# Side-chain replacements in a nanobody modelled against a UPF0225 protein

A tryptophan set among other aromatic residues marks the site considered here on UPF0225 protein NCTC13184_06158, from Actinomycetes. Nearby runs a loop carrying two consecutive arginines.

Target sequence: MADTFPERPDDTDRCPCGSGDEFGQCCGPRLDGTRPAPTAEALMRSRYTAFAVGDRDYLLRTWHPRTRPRRLVLDPAQRWISLQVFGTEAGGLFDDTGVVEFRATYRYDGRRGVLSECSRFARVDGRWVYVDGDIES

Starting nanobody (VHH) sequence: EVQLVESGGGVVQPGRSLRLSCAASGFTLSNSLISWVRQAPGKGLEWIGDITSDDDTGYNPSLKSLVTISRDDSTNTLYLQMNSLRAEDTAIYYCAKQGFGFHGKPDLWGKGTLVTVSS

The two are predicted to dock like this:
């Protein structure tokens, strides 16, 4: 089915993360490193966008060093459709840890799938990074 | 639906070789990170190695000289070649797929295949 990732959005396109903002005012600057994510939620949304466009390097550099996988392979046949954030716990501008609960939908080889995860985040050297998460059924 | 099925286990004498298979269905093996992991009786999980979409392999340093991972894309099958088997290699051998989630860890496992190294 799909063997390549979607093209990177234009800066004026709606951000894939579902924030309602344009890509260039939302996840774009996170991915290119010019404006790192200020909150755990912003980081989580930027990582969703990175999964959607296949930006493995961004995912690895925003991963906590202790939990970063040895190897990461992104499958372009998994096409991300939407993201809905249900809530956050801490993760604000002045916090050092945060939790984001979300649901993401995708298609895989024409079939719909749902990922629900409660993801944990922390600051490392002043930057938000992903730690790990629990997949919820 | 996504499945992994290991096969090729059995009883083998010390010093012999054995090749295990992991047949994948419901996804393309060459688009995924797949690992071999084993669990000896009464022990925890021990990572053996993995293979990426680029045929790049990584191995547990303690096992590197004894094992080889390969993939046949035409049959969507992963292999684990094990050489110079010893009693401590007795274990259930699993293949595991990096899942569809964001945590990057294996979350799809086969049922395993038992290898018993015994004289």
């Amino acid at each position: 089915m799909a063997d390549t990732f979607p093209e990177r959005p234009d800066d004026t396109d709606r951000c894939p993360c579902g924030s309602g903002d344009e890509f260039g005012q939302c996840c774009g600057p996170r991915l290119d490193g010019t404006r790192p994510a200020p909150t755990a939620e912003a980081l989580m949304r930027s990582r969703y966008t990175a999964f959607a466009v296949g930006d493995r390097d961004y995912l690895l550099r925003t991963w906590h060093p202790r939990t970063r996988p040895r190897r990461l392979v992104l499958d372009p046949a998994q096409r991300w459709i939407s993201l809905q954030v249900f809530g956050t716990e801490a993760g604000g501008l002045f916090d050092d840890t945060g939790v984001v609960e979300f649901r993401a939908t995708y298609r895989y080889d024409g079939r719909r799938g749902v990922l629900s995860e409660c993801s944990r985040f922390a600051r490392v050297d002043g930057r938000w990074v992903y730690v790990d998460g629990d997949i919820e059924s | 639906e996504v499945q992994l099925v290991e096969s090729g286990g059995g009883v083998v004498q010390p010093g012999r070789s054995l090749r295990l298979s992991c047949a994948a269905s419901g996804f393309t093996l060459s688009n995924s990170l797949i690992s071999w992991v084993r669990q000896a009786p009464g022990k925890g999980l021990e990572w053996i190695g993995d293979i990426t979409s680029d045929d790049d392999t990584g191995y547990n340093p303690s096992l590197k000289s004894l094992v080889t991972i390969s993939r046949d894309d035409s049959t969507n099958t992963l292999y684990l070649q094990m050489n110079s088997l010893r009693a401590e290699d007795t274990a259930i051998y699993y293949c595991a797929k990096q899942g569809f989630g964001f945590h990057g860890k294996p979350d799809l496992w086969g049922k395993g295949t038992l290898v018993t190294v015994s004289s």

All structures and outcomes are computed rather than measured, with each effect judged by comparing predicted interfaces. Numbering is sequential along each chain and follows no antibody scheme. Every design is made from, and compared with, the best so far, called the template.

In the starting model, the binder's CDR3 places F102 among target Y48, F51, W80, L115 and the target's own F102. Binder D50 and D56, in CDR2, form salt bridges with target R71, while CDR1 rests against target D75 and Y108.

## 1. D50E/T52P

The CDR2 replacements D50E/T52P leave the modelled interaction about as strong as before. Glutamate keeps the negative charge and the salt bridge to target R71, while proline only grazes target R71 and V73, against which threonine rests. The template is unchanged.

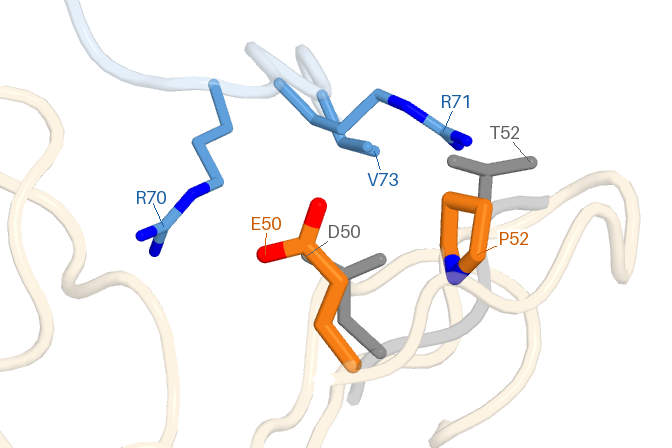
D50E/T52P with target R70, R71 and V73, showing old side chains in gray, new ones in orange and target residues in blue. Throughout, dashed lines are the polar contacts of just the one model drawn; the text follows the consensus of the predictions, so the two can differ.

## 2. F102K

With F102K in CDR3, the nanobody is far less likely to bind, by the model, and the design is dropped. Phenylalanine fits among target Y48, F51, W80, F102 and L115, whereas the lysine variant cannot be placed reliably. A flexible, charged side chain probably suits this hydrophobic pocket poorly.

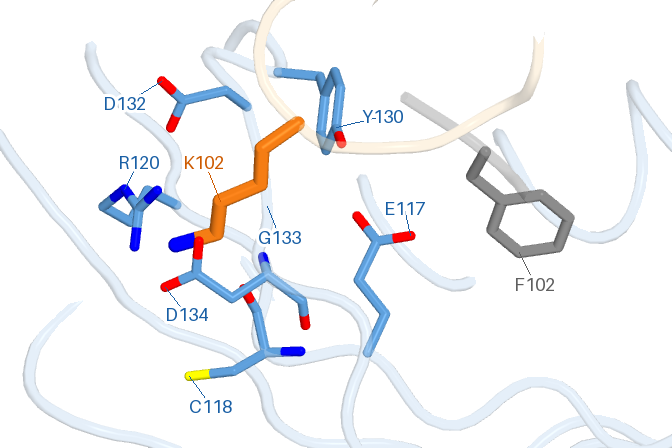
F102K laid onto the template's pose, with target residues including E117, R120, Y130 and D132.

## 3. G26I/D56P

G26I/D56P makes no appreciable difference to the modelled interaction and is not kept. In CDR1, position 26 trades marginal contact with target Y108 and R111 for marginal contact with D109. In CDR2, proline loses the salt bridge to target R71 but preserves the backbone hydrogen bond. Binder Q98 gains a hydrogen bond to that arginine's backbone, which may compensate.

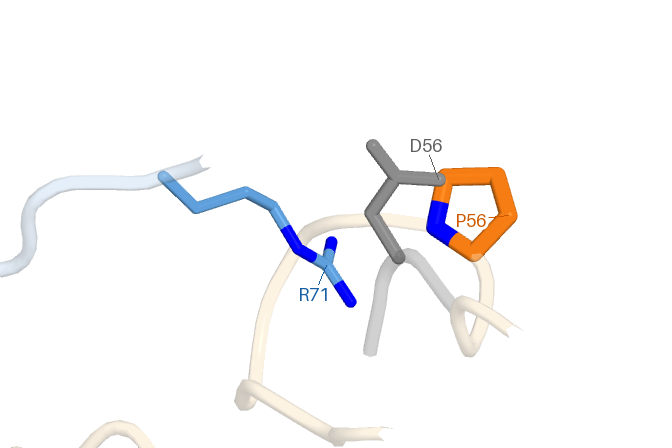
D56P beside target R71.

## 4. T57W

By the model, T57W in CDR2 leaves binding about as likely as before. Threonine and tryptophan both merely brush target R71, so the large ring seems to find no useful surface to cover. The template stays.

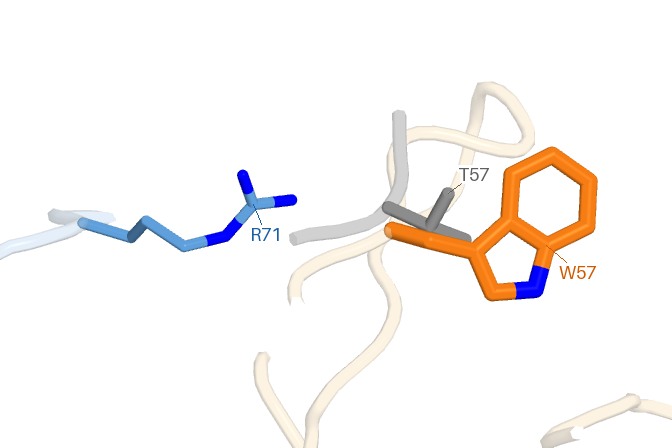
T57W beside target R71.

## 5. F102Q/D107Y

The modelled interaction gets much weaker with F102Q/D107Y, both in CDR3, and the pair is discarded. In the template, binder F102 occupies the aromatic pocket and D107 only skims target I135; the variant has no dependable predicted placement. Losing the phenylalanine is the likelier cause, given design 2, although D107Y may contribute.

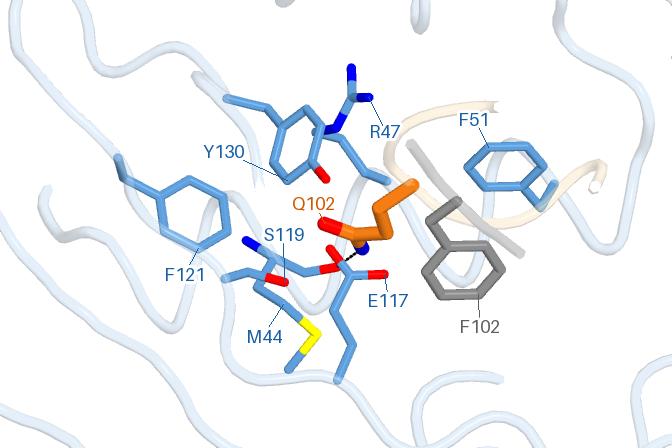
F102Q with target residues including R47, F51, E117 and Y130.

## 6. H103S

H103S in CDR3 has little net effect on the modelled interaction and is not adopted. Histidine lies against target I135, while the smaller serine makes only glancing contact with target W63, E117 and Y130. Binder F27 and N31 also lose their packing with target Y108 and D75, at no evident cost.

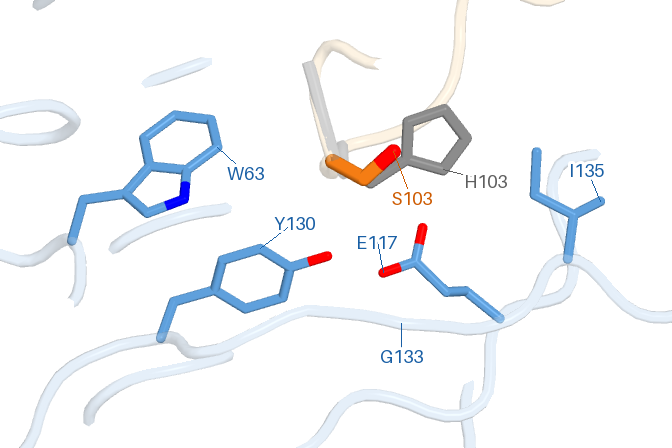
H103S with target W63, E117, Y130, G133 and I135.

## 7. G101Y

G101Y in CDR3 weakens the modelled interaction, so glycine stays. Glycine scarcely reaches target L115, whereas tyrosine presses against L115 and I135, and binder H103 gains contact with target Y130. These added contacts do not explain the loss. The loop may need glycine's small size or backbone freedom next to binder F102.

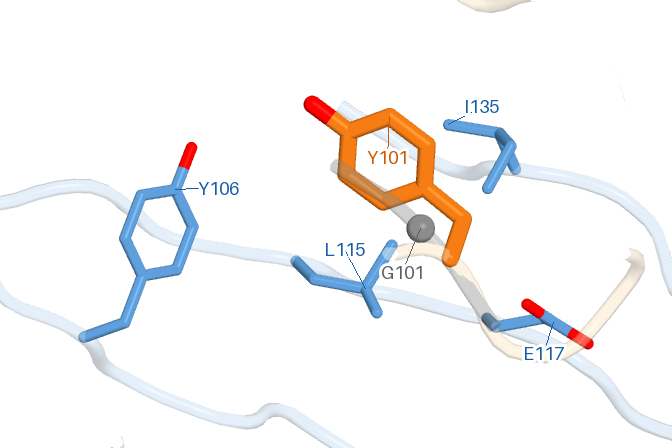
G101Y with target Y106, L115, E117 and I135.

## 8. H103N

With H103N in CDR3, the modelled interaction gets stronger, and this design becomes the template. Asparagine keeps the contact with target I135, adds packing against Y130 and hydrogen-bonds to the backbone of G133. Its amide appears well placed to pair with that backbone, outweighing the lost contact between binder N31 and target D75.

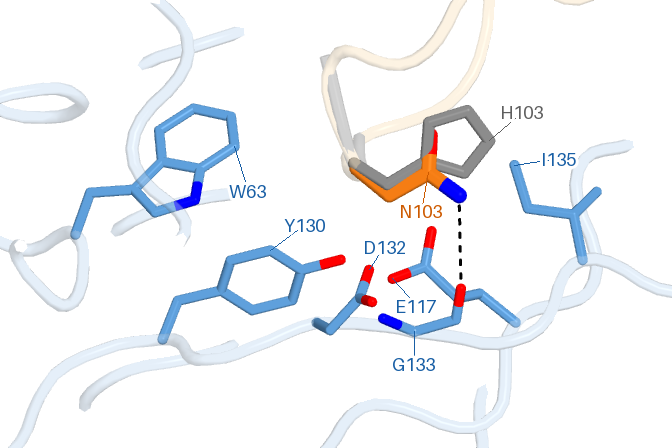
H103N with target residues including Y130, G133 and I135.

## 9. G101D/N103G

The CDR3 pair G101D/N103G makes binding much less likely, by the model, and is rejected. Aspartate lies more closely against target L115 and I135 than glycine does, but brings its negative charge near target E117. Glycine at 103 gives up the hydrogen bond to target G133 and the packing with Y130 and I135. Binder F102 also loses a backbone hydrogen bond to target E117, and binder T52 its contact with target R71. Charge repulsion and lost contacts could both contribute.

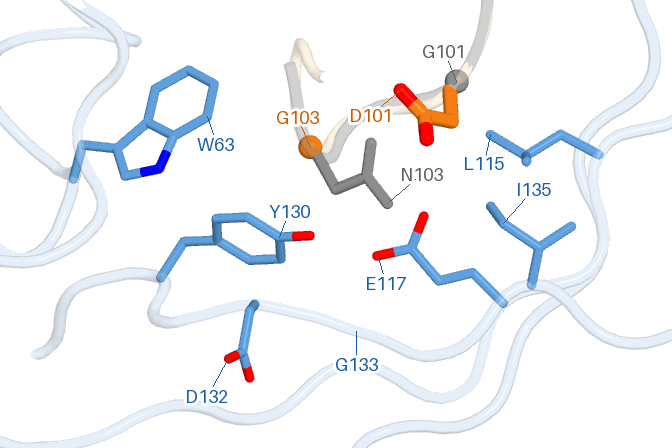
G101D/N103G with target residues including L115, E117, Y130, G133 and I135.

## 10. D56G/G101D

D56G/G101D, spanning CDR2 and CDR3, gives a much weaker modelled interaction and is set aside. The acid that pairs with target R71 is removed, and another replaces the glycine near target F51, L115 and I135. The predicted complex is too uncertain for new contacts to be read. Suspicion falls on G101D, shared with design 9, but neither design isolates it.

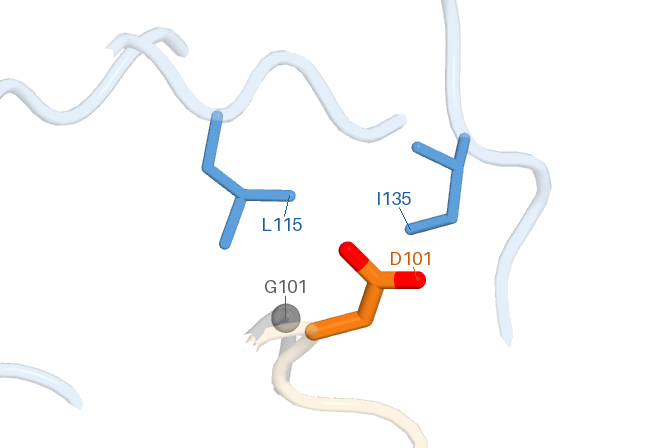
G101D with target L115 and I135.

## 11. G58D/N103S

With G58D/N103S, the nanobody is about as likely to bind, by the model, and the template holds. In CDR2, a glycine that hardly meets target R71 becomes an aspartate salt-bridged to R70. Binder D50 also gains a bridge to target R70 while losing packing with R71, and binder Q98 gains contacts with target R71 and L72. In CDR3, serine forfeits asparagine's hold on target Y130, G133 and I135. A gain and a loss may be cancelling.

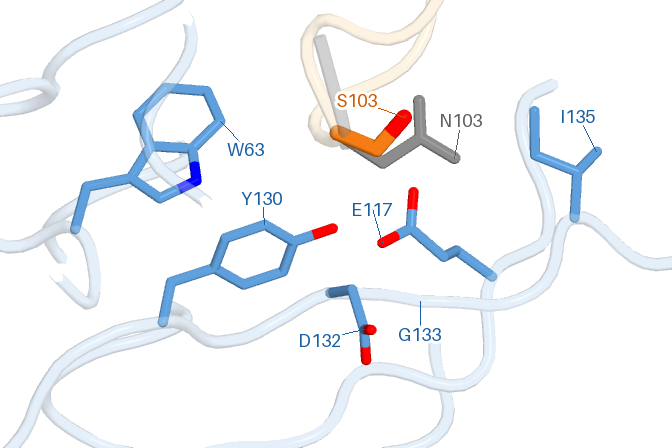
N103S with target residues including W63, E117, Y130, G133 and I135.

## 12. Q98D

The modelled interaction gets weaker with Q98D in CDR3, and glutamine is retained. Glutamine hydrogen-bonds to the backbone of target V73, while aspartate makes only faint contact with R71. Aspartate is shorter and cannot donate a hydrogen bond from its charged side chain, which plausibly accounts for the loss.

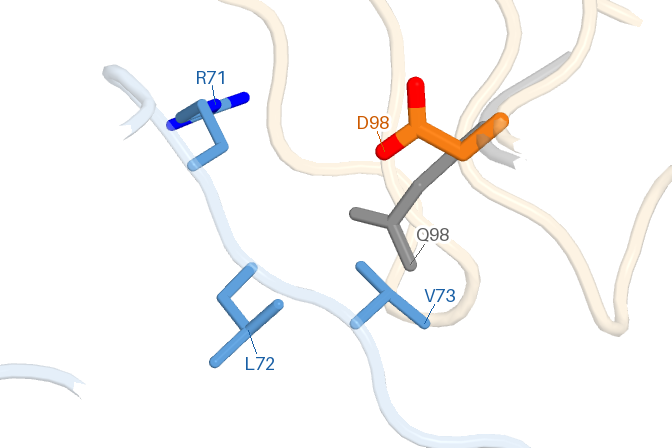
Q98D with target R71, L72 and V73.

## 13. F100T

F100T in CDR3 leaves the modelled strength essentially level and is not carried forward. Threonine keeps the backbone hydrogen bond to target Q78 but lacks the ring's packing against Q78, Y106 and Y108. Binder F27 and T52 also lose contact with target Y108 and R71, respectively. The ring therefore appears dispensable despite the surface it covers.

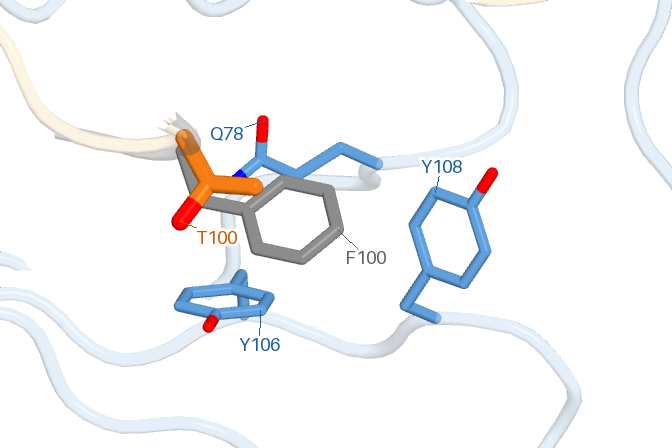
F100T with target Q78, Y106 and Y108.

## 14. L29I/G58D

L29I/G58D makes the nanobody more likely to bind, by the model, and both replacements enter the template. Neither leucine nor isoleucine at CDR1 position 29 contacts the target consistently. In CDR2, aspartate lies against target R70 and forms a salt bridge that glycine cannot offer. Binder Q98 gains contacts with target R71 and L72, and binder N31 regains target D75, although binder D50 loses packing with target R71 and binder F102 its backbone bond to target E117. The new salt bridge, now with binder N103 intact, is a plausible cause, but an indirect effect of L29I cannot be excluded.

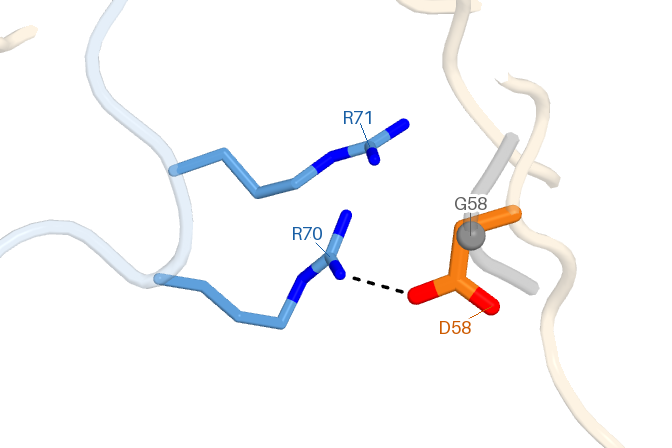
G58D with target R70 and R71.

## 15. F102Y

After F102Y in CDR3, the modelled interaction is far weaker, so phenylalanine remains. Both rings contact target Y48, F51, W80, F102 and L115, and the contacts alone offer no explanation. The added hydroxyl may crowd the pocket or be buried without a hydrogen-bonding partner.

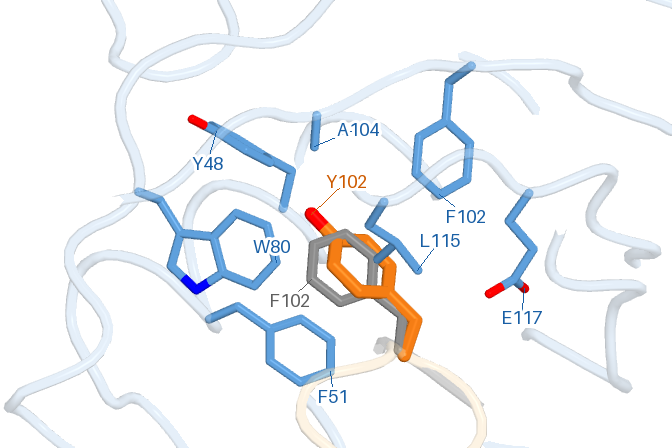
Binder F102Y with target residues including Y48, F51, W80, F102 and L115.

## 16. N31S

N31S in CDR1 hardly alters the modelled likelihood of binding, and the template stands. Serine preserves the hydrogen bond to target D75 without asparagine's packing, and binder Q98 loses its bond to the backbone of target R71. A small polar side chain seems sufficient here.

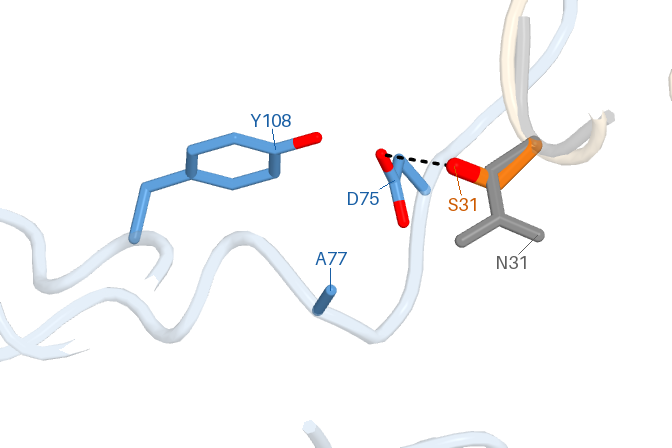
N31S with target D75, A77 and Y108.

## 17. F100G/K105G

Together, the CDR3 replacements F100G/K105G greatly weaken the modelled interaction and are discarded. Position 100 keeps its backbone hydrogen bond to target Q78 but loses packing with Q78, Y106 and Y108, and position 105 loses a slight contact with target D132. Since F100T sheds the same packing without penalty, the missing ring is an insufficient explanation. The added glycines may make the loop too flexible, though their separate effects are unknown.

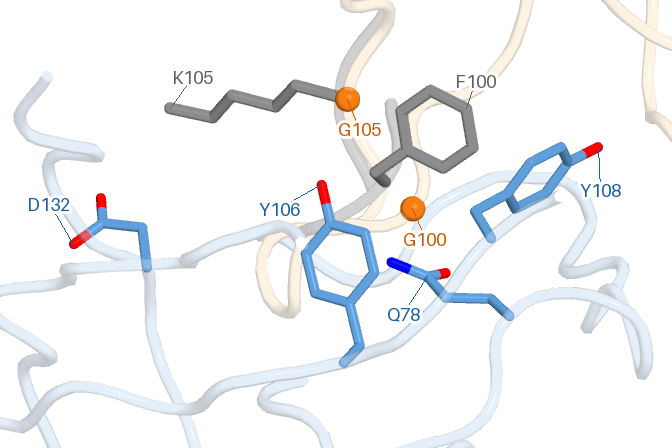
F100G/K105G with target Q78, Y106, Y108 and D132.

## 18. S53D/P106L

S53D/P106L strengthens the modelled interaction, and the pair joins the template. In CDR2, aspartate settles against target V73, which serine only grazes. In CDR3, neither proline nor leucine at 106 keeps steady contact with the target. The gain could come from the closer packing, a change in CDR3 conformation, or both.

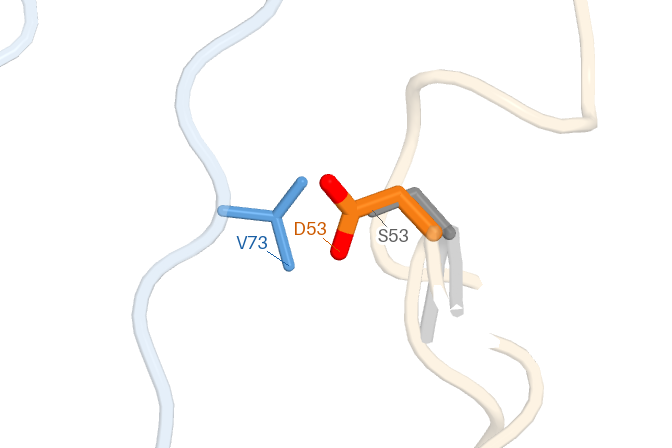
S53D beside target V73.

## The resulting design and what the target favors

Design 18 is the best overall, carrying L29I/S53D/G58D/H103N/P106L. Its interface is confidently predicted, and its modelled interaction is much stronger than that of the starting nanobody.

Final sequence: EVQLVESGGGVVQPGRSLRLSCAASGFTISNSLISWVRQAPGKGLEWIGDITDDDDTDYNPSLKSLVTISRDDSTNTLYLQMNSLRAEDTAIYYCAKQGFGFNGKLDLWGKGTLVTVSS

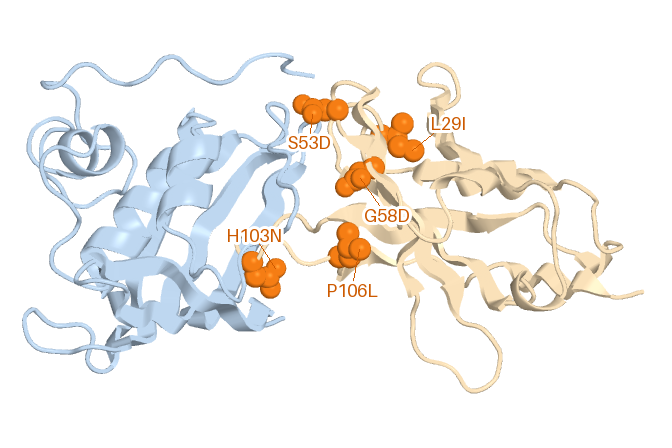
The whole final complex, with the target in pale blue, the binder in pale orange and side chains that differ from the start as orange spheres.

The predictions favor, above all, phenylalanine at binder position 102, seated in the aromatic pocket around target W80. Beside it, they favor glycine at 101 and asparagine at 103, whose amide reaches the backbone of target G133.

Along the target's arginine loop, they favor glutamine at binder position 98 for hydrogen bonds to the target backbone, and acids at binder positions 50, 56 and 58 facing target R70 and R71, although the charge at 56 appears expendable. Support for binder D58 and D53 comes only in combination with I29 and L106, respectively. Binder positions 31, 57 and 100 are more permissive, accepting serine, tryptophan and threonine in turn.

The predictions argue against charged or polar groups at binder position 102, even tyrosine's hydroxyl, and against a bulky ring at 101 or aspartate at 98. On the less direct evidence of paired replacements, they also disfavor an acid at 101, near target E117, and glycines at both 100 and 105 of the binder.